Student: The target is C-type lectin 1-like from Pomacea canaliculata: MRMWISFCVLVVLALLERQSTHAGFTWREPLCRSIPLVGFGDTLHYWNRYGNSCYVYIYHTLEYQYAQRYCNKLNASIVEINDEKENADVSRYVQIMSDEHNDTWIGINRLSKHVWVFGTDRTPLTFYKWDDYEPNVCGSCVVFRKTDKWFVQVCEQSKTFVCEQPYVE

The starting antibody Fv, numbered sequentially along each chain, is: VH: EVQLQQSGAELVKPGASVKLSCKASGYIFIFSDMHWVKQRPGQGLEWIGLIMIFLDDIYYNEKFKTRATLTVDKSSSTAYMQLSSLTSEDSAVYYCARLVIRRSGYETFVWGTGTTVTVSS VL: QIVLTQSPALMAASPGEKVTITCSVSSSSIDSPLHWYQQKSETSPKPWIYGASKLESGVPIRFSGSGSGTSYSLTISSLEAEDAATYYCQQNNNRPSTFGGGTKLEIK

This is the structural model for those sequences.
Amino acid sequence: MRMWISFCVLVVLALLERQSTHAGFTWREPLCRSIPLVGFGDTLHYWNRYGNSCYVYIYHTLEYQYAQRYCNKLNASIVEINDEKENADVSRYVQIMSDEHNDTWIGINRLSKHVWVFGTDRTPLTFYKWDDYEPNVCGSCVVFRKTDKWFVQVCEQSKTFVCEQPYVE
Amino acid sequence: EVQLQQSGAELVKPGASVKLSCKASGYIFIFSDMHWVKQRPGQGLEWIGLIMIFLDDIYYNEKFKTRATLTVDKSSSTAYMQLSSLTSEDSAVYYCARLVIRRSGYETFVWGTGTTVTVSS
Amino acid sequence: QIVLTQSPALMAASPGEKVTITCSVSSSSIDSPLHWYQQKSETSPKPWIYGASKLESGVPIRFSGSGSGTSYSLTISSLEAEDAATYYCQQNNNRPSTFGGGTKLEIK
């Protein structure tokens, strides 16, 4: 009974994804893997695809280092924003998923007073989306708030986060 | 409807240890952090610590860090708390509590049934 | 560690009266709303109000919560006999998580 329902859901999702991602003519691009998430009555959450990556918003609030470990256990990392299009897509996704004004970690860290790097490989950034009074001198971690702008935050605060992994067929 | 069923009452002597159990059901065990709380008769609630089951990590209140040990058995969805070097001040009801995460980001406890520990000579 | 101070520790009120219980947060203001639990004799605490003001499912609408920063309250607009219990506030933003000392509410 549950297996039959799951089969029907998978077929419907495959058809919808062809319609939603049809920049090309392939049926293979739309689906990211699902993961089980708890805290909302044990509701399943799905990875959402934007471009060549899959993203999932995690409601559990964690200090940055624990959020990174959480993403790593999902074979992912906290989202790393490379350009304006990704910033727009991910910030919009965060705004939709969060119905509060909570901060959300992104995978950008302070290496030194004026140098910001990606958390996974410490590659210096070439794209920035700081809010008007940022980057603040206090703090080494970075969040989205209510907009597509970036704010500095103390890494020991507990925030929601987005995990990212490459889309792989 | 009982998500957290705790073990039965314990009568123990000073200086001994006790290991309390908390059997979880009705949710996905590894994705919900498990907390432990002490309540002495006529007194308030005191937080002992938590185990982040998904991350395999533990945080203790400094007051309990040298005497409390939190563990889990993922295959049986059971959490344990061992408390050593018991004194009469450890006579209390001990609760496990799981973390419930809301869409708003607020995190609250759902409490187990409680285990009464009595330390007497 | 964040200290939560509830007031009063004990109170009695008649059915139909308005009851207000307060919870104040020590020293450093924390921008994390408090949670409230109801505990009746011989039972486990039950989630009651979360995020300072949001009622748990099944909580009567005569209950309300308010507050921000260092000052929070739980109010019962018209007391009923079934409301006799001990009420605890909690913060779970900073570790260790801490609770208020409790307010025992008795009927008349």
């Amino acid at each position: 009974m549950r297996m039959w329902i799951s089969f029907c859901v998978l077929v419907v999702l495959a058809l919808l994804e062809r319609q939603s991602t049809h920049a090309g003519f392939t049926w293979r691009e739309p689906l990211c893997r699902s993961i089980p998430l708890v805290g909302f009555g044990d509701t399943l959450h799905y990875w959402n695809r934007y471009g060549n990556s899959c993203y999932v918003y995690i409601y559990h609030t964690l200090e940055y280092q624990y959020a990174q470990r959480y993403c790593n256990k999902l074979n992912a990392s906290i989202v790393e924003i490379n350009d304006e299009k990704e910033n727009a897509d991910v910030s919009r996704y965060v705004q939709i998923m969060s119905d509060e004004h909570n901060d959300t970690w992104i995978g950008i860290n302070r290496l030194s007073k004026h140098v910001w790097v990606f958390g996974t490989d410490r590659t210096p950034l070439t794209f920035y989306k700081w809010d008007d009074y940022e980057p603040n001198v206090c703090g080494s971690c970075v969040v989205f708030r209510k907009t597509d702008k970036w704010f500095v935050q103390v890494c020991e605060q507990s925030k929601t986060f987005v995990c990212e992994q490459p889309y792989v067929e | 409807e009982v998500q957290l069923q705790q073990s039965g009452a314990e009568l123990v002597k000073p200086g001994a240890s006790v290991k309390l159990s908390c059997k979880a059901s009705g949710y996905i065990f590894i994705f919900s952090d498990m907390h432990w709380v002490k309540q002495r008769p006529g007194q308030g609630l005191e937080w002992i610590g938590l185990i982040m089951i998904f991350l395999d990590d533990i945080y203790y209140n400094e007051k309990f860090k040298t005497r409390a040990t939190l563990t889990v058995d993922k295959s049986s969805s059971t959490a344990y708390m061992q408390l050593s070097s018991l004194t009469s001040e450890d006579s209390a009801v001990y609760y496990c509590a799981r973390l419930v995460i809301r869409r708003s980001g607020y995190e609250t406890f759902v409490w187990g049934t409680g285990t009464t520990v009595t330390v007497s000579s | 560690q964040i200290v939560l101070t509830q007031s009063p520790a004990l109170m009695a009120a008649s059915p139909g009266e308005k009851v207000t219980i307060t919870c104040s947060v020590s020293s450093s203001s924390i921008d994390s709303p408090l949670h409230w639990y109801q505990q009746k004799s011989e039972t486990s605490p039950k989630p009651w109000i979360y995020g300072a003001s949001k009622l748990e499912s099944g909580v009567p609408i005569r209950f309300s919560g308010s507050g921000s920063g260092t000052s929070y309250s739980l109010t019962i607009s018209s007391l009923e006999a079934e409301d006799a219990a001990t009420y605890y506030c909690q913060q779970n933003n900073n570790r260790p998580s801490t609770f208020g000392g409790g307010t025992k509410l008795e009927i008349k």

Tutor: Every structure and outcome here comes from computational prediction, with nothing measured in an assay.

Student: Say we engineer H:S104H into the binder's heavy chain. Is the prediction a gain, a loss or no real change in binding?

Tutor: No real change, so the start remains our baseline. In CDR-H3, serine rests against the target's E100. Histidine instead hydrogen-bonds to D99 and the S98 backbone, keeping the backbone bond to N102 as the binder shifts. It seems an even trade.

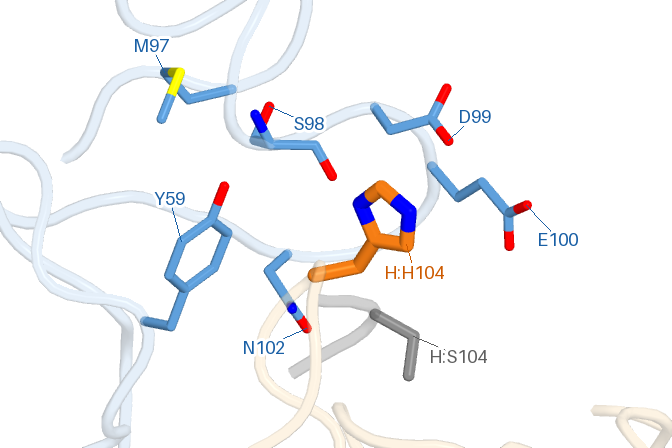
H:S104H near target residues S98, D99, E100 and N102, with the old side chain gray, the new one orange and the target's residues blue. The close-ups each come from a single predicted structure, whose polar contacts are dashed; the description keeps to bonds found in a majority of the models.

Student: True or false: H:L55N/H:E107A is predicted to cost the binder some binding.

Tutor: True, and the loss is large. In the baseline, H:L55 of CDR-H2 lies against Y66, R69 and Y70 on a target helix, while H:E107 hydrogen-bonds to H60 and T61. The mutant cannot be placed reliably, so its contacts are unknown. Losing either the greasy side chain or the hydrogen-bonding one could be responsible.

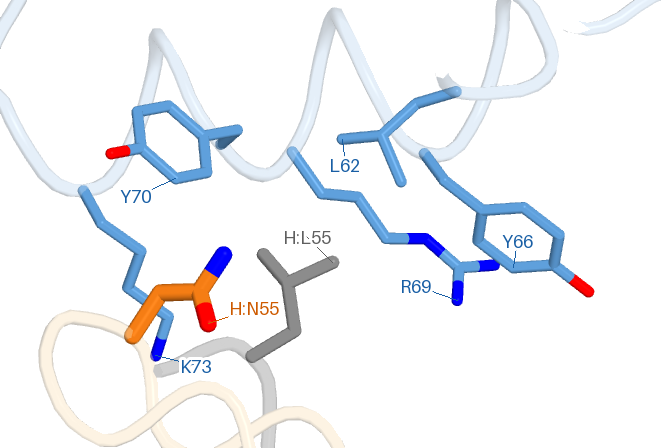
H:L55N beside target residues Y66, R69 and Y70.

Student: Evaluate the effect of H:S32G/H:L55G/H:I101L/H:S104V on predicted affinity.

Tutor: It falls sharply. Glycine at H:55 gives up leucine's helix contacts and only grazes K73. H:L101 trades H60 for F40, H:V104 leaves E100 for Y57, Y59 and D99, and H:32 has no lasting contact either way. The binder shifts, losing the H:D33 bond to H60 and the H:M52 contact with Y66. I suspect a weakened hold on the helix, but no swap is isolated.

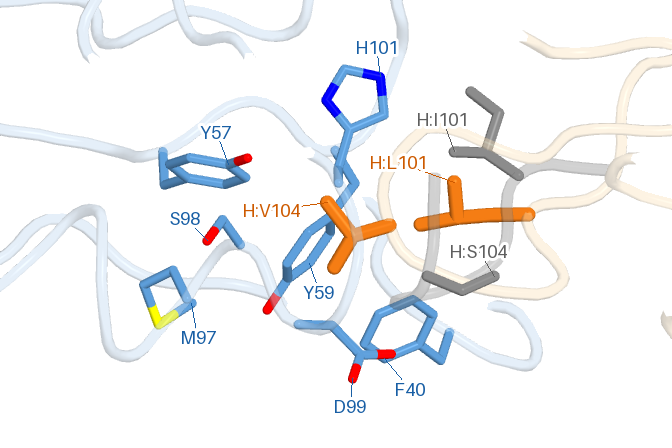
H:S104V and H:I101L with target residues F40, Y57, Y59 and D99.

Student: Is H:G26T/H:F54V/H:R102L/H:G105A predicted to be deleterious?

Tutor: Yes, plainly. H:F54 spans Y70, K73 and L74, with a backbone hydrogen bond to K73. The smaller valine loses L74 and that bond. H:A105 meets the target's H101, while H:26 and H:102 contribute little before or after. The binder also moves, so poorer coverage of the helix is only one possible cause.

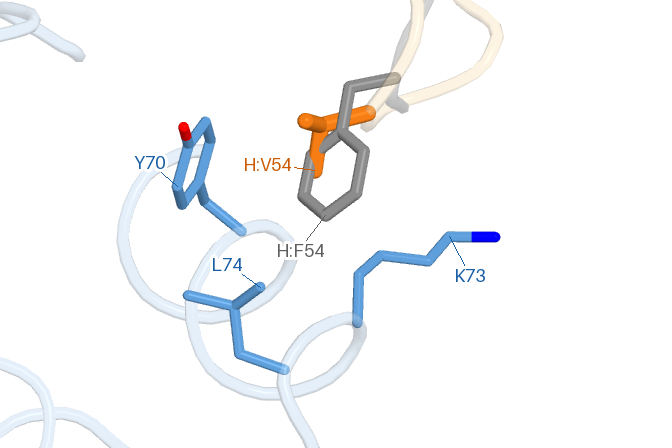
H:F54V beside target residues Y70, K73 and L74.

Student: Suppose we introduce H:I28N/H:D57I/H:L99P and, in the light chain, L:R95K. Predicted gain, loss or no real change?

Tutor: A clear gain, and this mutant becomes the baseline. In CDR-H1, residue H:28 exchanges its contact with V38 for a backbone-to-backbone hydrogen bond with G41. H:I57 replaces a salt bridge to R69 with nonpolar contact against Y66 and R69. H:P99 reaches F40, where leucine only brushed H60, and L:K95 loses a faint touch on Y66. A better fit around F40 and G41 may help, though the credit cannot be divided.

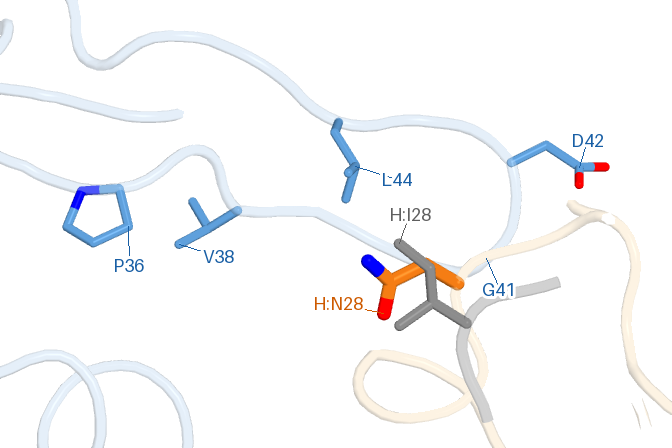
H:I28N near target residues V38, G41 and D42.

Student: True or false: H:F54I/H:L55F/H:I57L/H:R102F would lower predicted binding.

Tutor: True, by a wide margin. H:F55 adds L62 and Y66 to its neighbors, but H:I54 loses L74 and the K73 backbone bond, and H:L57 loses R69. H:102 stays uninvolved. The salt bridges from H:D56 to K73 and H:R103 to D99 also disappear. Keeping these CDR-H2 positions hydrophobic is apparently not enough, and shape may matter too.

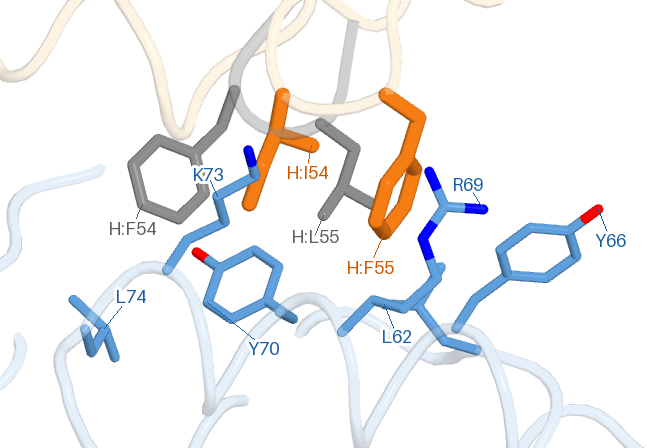
H:L55F and H:F54I with target residues L62, Y66, R69, Y70, K73 and L74.

Student: What does H:F54L alone do to predicted affinity?

Tutor: Affinity plainly decreases. Like valine and isoleucine, leucine keeps Y70 and K73 but loses L74 and the backbone bond. The neighboring H:D56 salt bridge goes too, and new contacts elsewhere do not compensate. This single swap suggests that the site needs the reach and flat face of the ring.

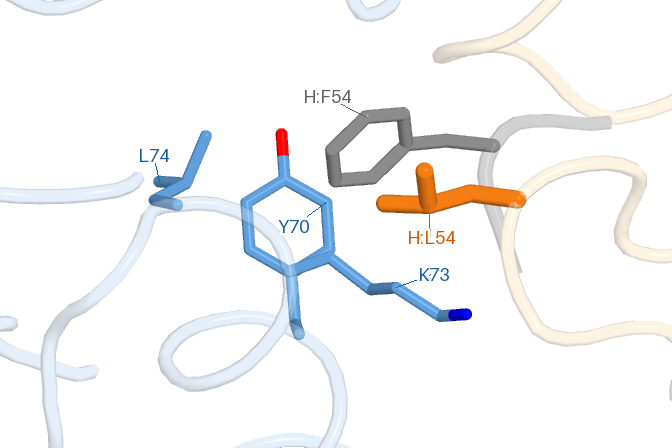
H:F54L against target residues Y70, K73 and L74.

Student: Do the predictions make H:I57D/H:P99A deleterious?

Tutor: Yes, clearly so. Aspartate restores the salt bridge to R69 but gives up Y66. Alanine loses proline's contact with F40, H:I101 also leaves F40, and H:R103 loses its salt bridge to D99. Proline may help shape CDR-H3, although this pair cannot show which swap does the damage.

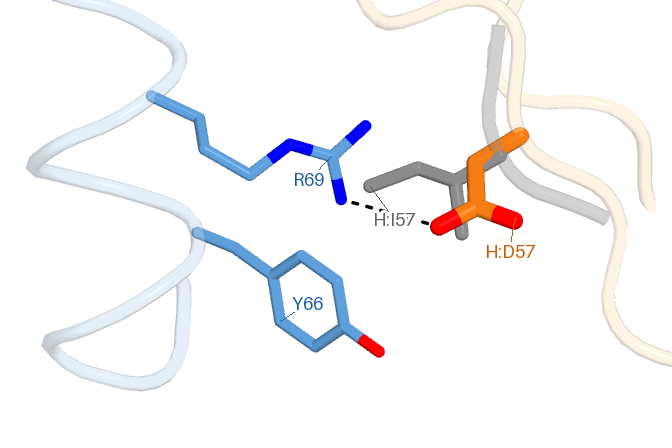
H:I57D beside target residues Y66 and R69.

Student: Say we put in H:D56W/L:D31S. Is binding expected to rise, fall or hold?

Tutor: It falls steeply. H:D56 pairs with the positive K73, whereas tryptophan finds no lasting partner. L:31 stays clear of the target in both forms, although L:N93 gains a hydrogen bond to Q157. The missing charge pair is the likelier cause, but an indirect light-chain effect remains possible.

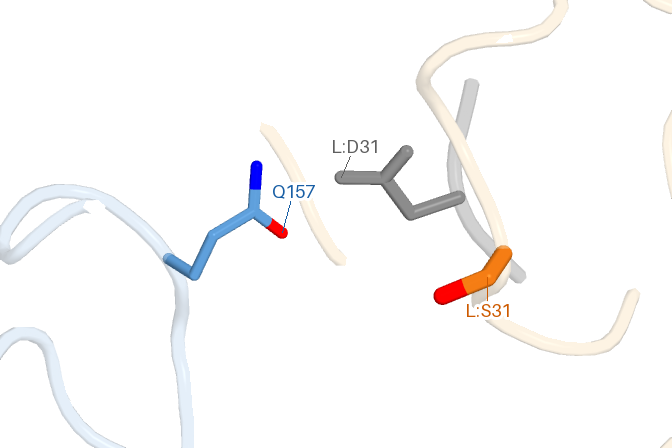
L:D31S with target residue Q157.

Student: True or false: H:N28Y/L:N93D costs the binder some predicted binding.

Tutor: False; binding is about the same, and we keep the baseline. Tyrosine gives up the G41 backbone bond and settles against D42, T43 and L44. L:93 has no stable contact before or after. The broader contact may offset the lost bond, which suggests some freedom at H:28.

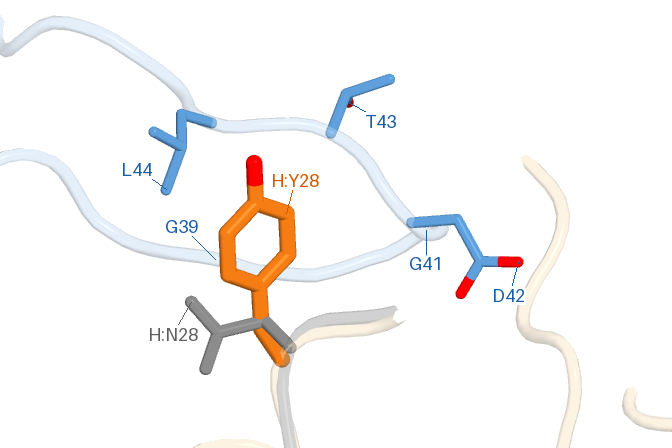
H:N28Y near target residues G41, D42, T43 and L44.

Student: Evaluate L:N94F for its effect on predicted affinity.

Tutor: Affinity clearly increases, and the swap joins the baseline. Asparagine at this CDR-L3 position has no persistent contact, while phenylalanine lies against E156 and Q157. Even polar side chains have carbon stems that a ring can cover, so it probably adds useful buried surface. H:Y106 also gains contacts with E100 and N102, while H:S104 loses its hydrogen bond to E100.

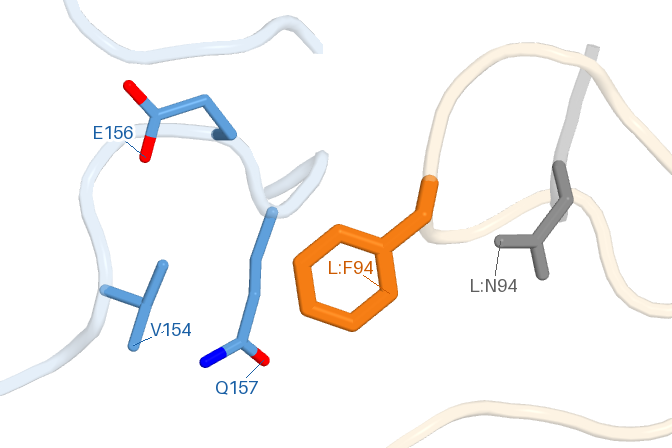
L:N94F beside target residues E156 and Q157.

Student: Is H:F31Y expected to harm binding?

Tutor: No, it is neutral, and it is not kept. Phenylalanine sits against G39, and tyrosine against P36 instead. Either ring seems able to find a resting place along this stretch, with no evident benefit from the hydroxyl.

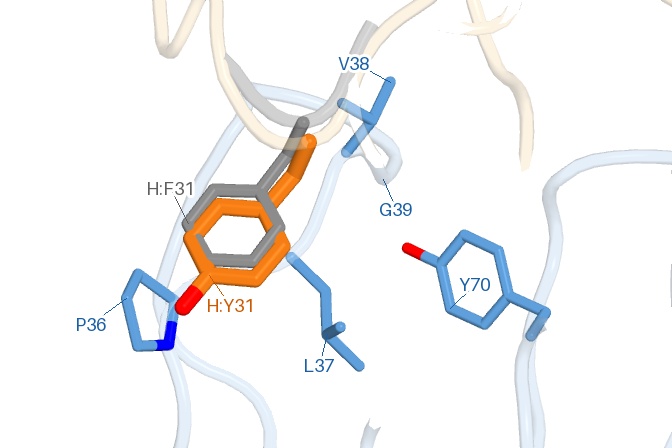
H:F31Y near target residues P36, V38 and G39.

Student: Say we make H:N28T/H:P99V/L:K54N/L:F94N. Which way does the prediction go, if it moves?

Tutor: A plain loss. None of the new residues holds a contact. H:28 was only skimming G39 and G41, but H:99 loses F40, L:54 loses its salt bridge to E100, and L:94 loses E156 and Q157. Undoing the helpful phenylalanine probably explains part of this, and the other swaps cannot be separated.

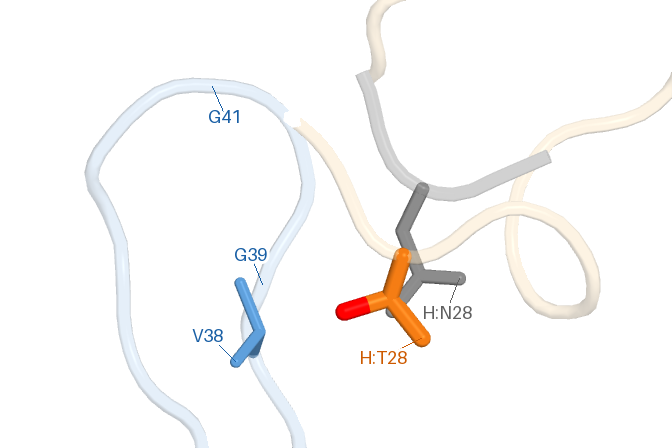
H:N28T near target residues V38, G39 and G41.

Student: True or false: H:I57D/H:I101P weakens predicted binding.

Tutor: False; it plainly gains, and both swaps enter the baseline. H:D57 again trades Y66 for the R69 salt bridge. H:P101 keeps isoleucine's contacts with F40 and Y59 and exchanges H60 for G41. Nearby, H:N28 gains hydrogen bonds to the backbone of G41 and T43, and H:F31 reaches V38. Since H:I57D also appears in a losing mutant, the proline is a tempting explanation, perhaps by stiffening the loop. But the backgrounds differ, and it is never tried alone.

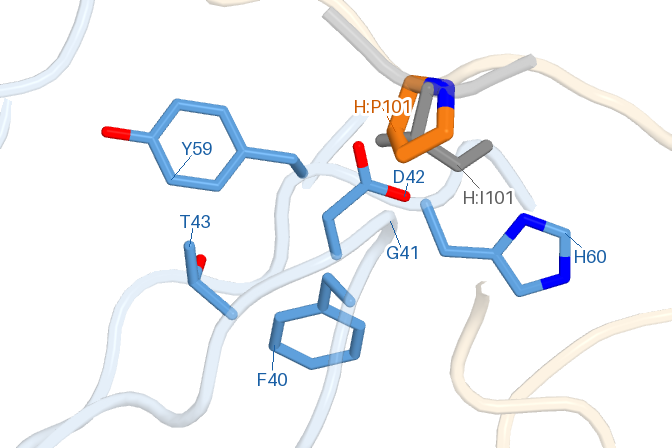
H:I101P among target residues F40, G41, Y59 and H60.

Student: How does H:L55Y/H:G105A affect predicted affinity?

Tutor: It drops a long way. Tyrosine keeps Y70 and reaches L62, but loses leucine's contacts with Y66 and R69. Alanine presses against N102, which glycine only skims, and H:N28 loses its bonds to G41 and T43. Either larger residue could be disturbing the fit, and both positions have changed only in mutants that fare worse.

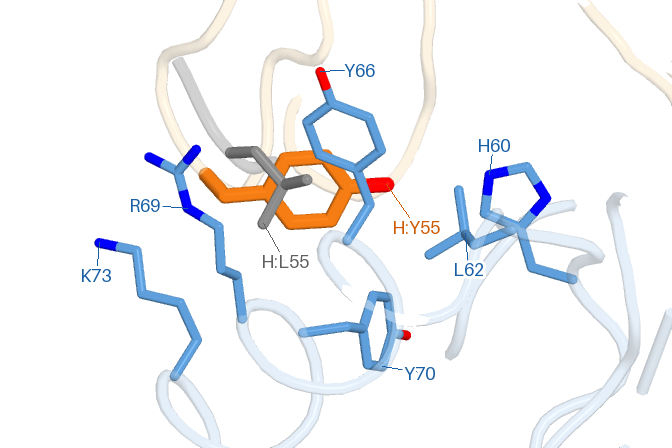
H:L55Y with target residues L62, Y66, R69 and Y70.

Student: Is H:D33T/H:M52I/H:P101H/H:R103E deleterious in the predictions?

Tutor: Yes, clearly. H:T33 still hydrogen-bonds to H60, and H:I52 keeps Y66 and adds L62. H:H101 bonds to the Y59 backbone but loses F40 and G41. H:R103 lies along Y59 and M97, bonds to the I96 and M97 backbone and forms a salt bridge with D99. Glutamate retains only a faint touch on D99. Putting a negative charge beside that aspartate is a likely cause, though it is not isolated.

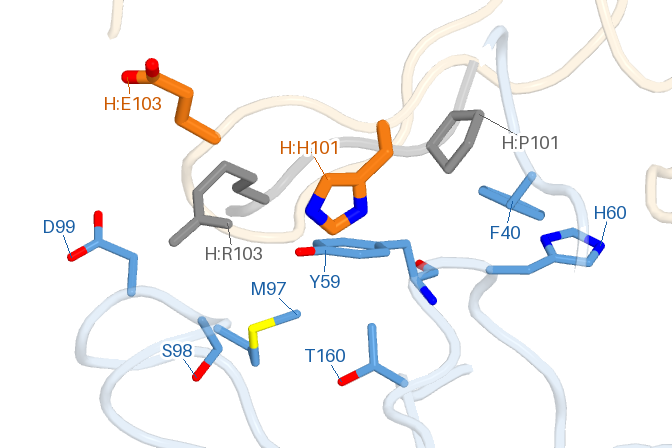
H:R103E and H:P101H with target residues F40, Y59, M97 and D99.

Student: Which design comes out best overall?

Tutor: The one carrying H:I28N/H:L99P/H:I101P/L:N94F/L:R95K, with H:57 back at aspartate. It is predicted to bind far better than the start, with a confidently modelled interface.

Its sequence is: VH: EVQLQQSGAELVKPGASVKLSCKASGYNFIFSDMHWVKQRPGQGLEWIGLIMIFLDDIYYNEKFKTRATLTVDKSSSTAYMQLSSLTSEDSAVYYCARPVPRRSGYETFVWGTGTTVTVSS VL: QIVLTQSPALMAASPGEKVTITCSVSSSSIDSPLHWYQQKSETSPKPWIYGASKLESGVPIRFSGSGSGTSYSLTISSLEAEDAATYYCQQNNFKPSTFGGGTKLEIK

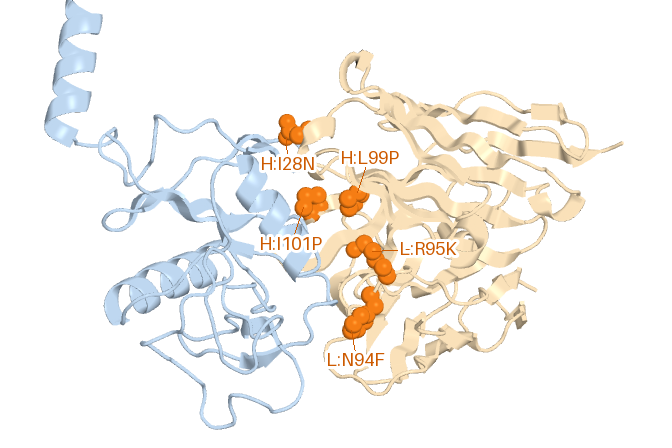
The whole final complex, with the target pale blue, the binder pale orange and side chains that differ from the start as orange spheres.

Student: So what does this target want from a binder?

Tutor: Along the helix from Y66 to L74, the predictions favor an aromatic ring at H:54 and leucine at H:55, flanked by aspartates at H:56 and H:57 facing K73 and R69. Isoleucine is also workable at H:57.

At the acidic D99 and E100, they favor positive partners, H:R103 and L:K54, while H:D33 and H:E107 supply hydrogen bonds around H60 and T61. Near F40 and G41, the favored design has prolines at H:99 and H:101, with H:N28 bonding to the target's backbone. The clearest single improvement is phenylalanine at L:94, covering E156 and Q157.

There appears to be some latitude at H:28, H:31 and H:104. The predictions argue against an aliphatic replacement for H:F54. Less certainly, because those swaps come in groups, they also argue against replacing H:L55 or H:P99, enlarging H:G105, or removing the charges that face K73, D99 and E100.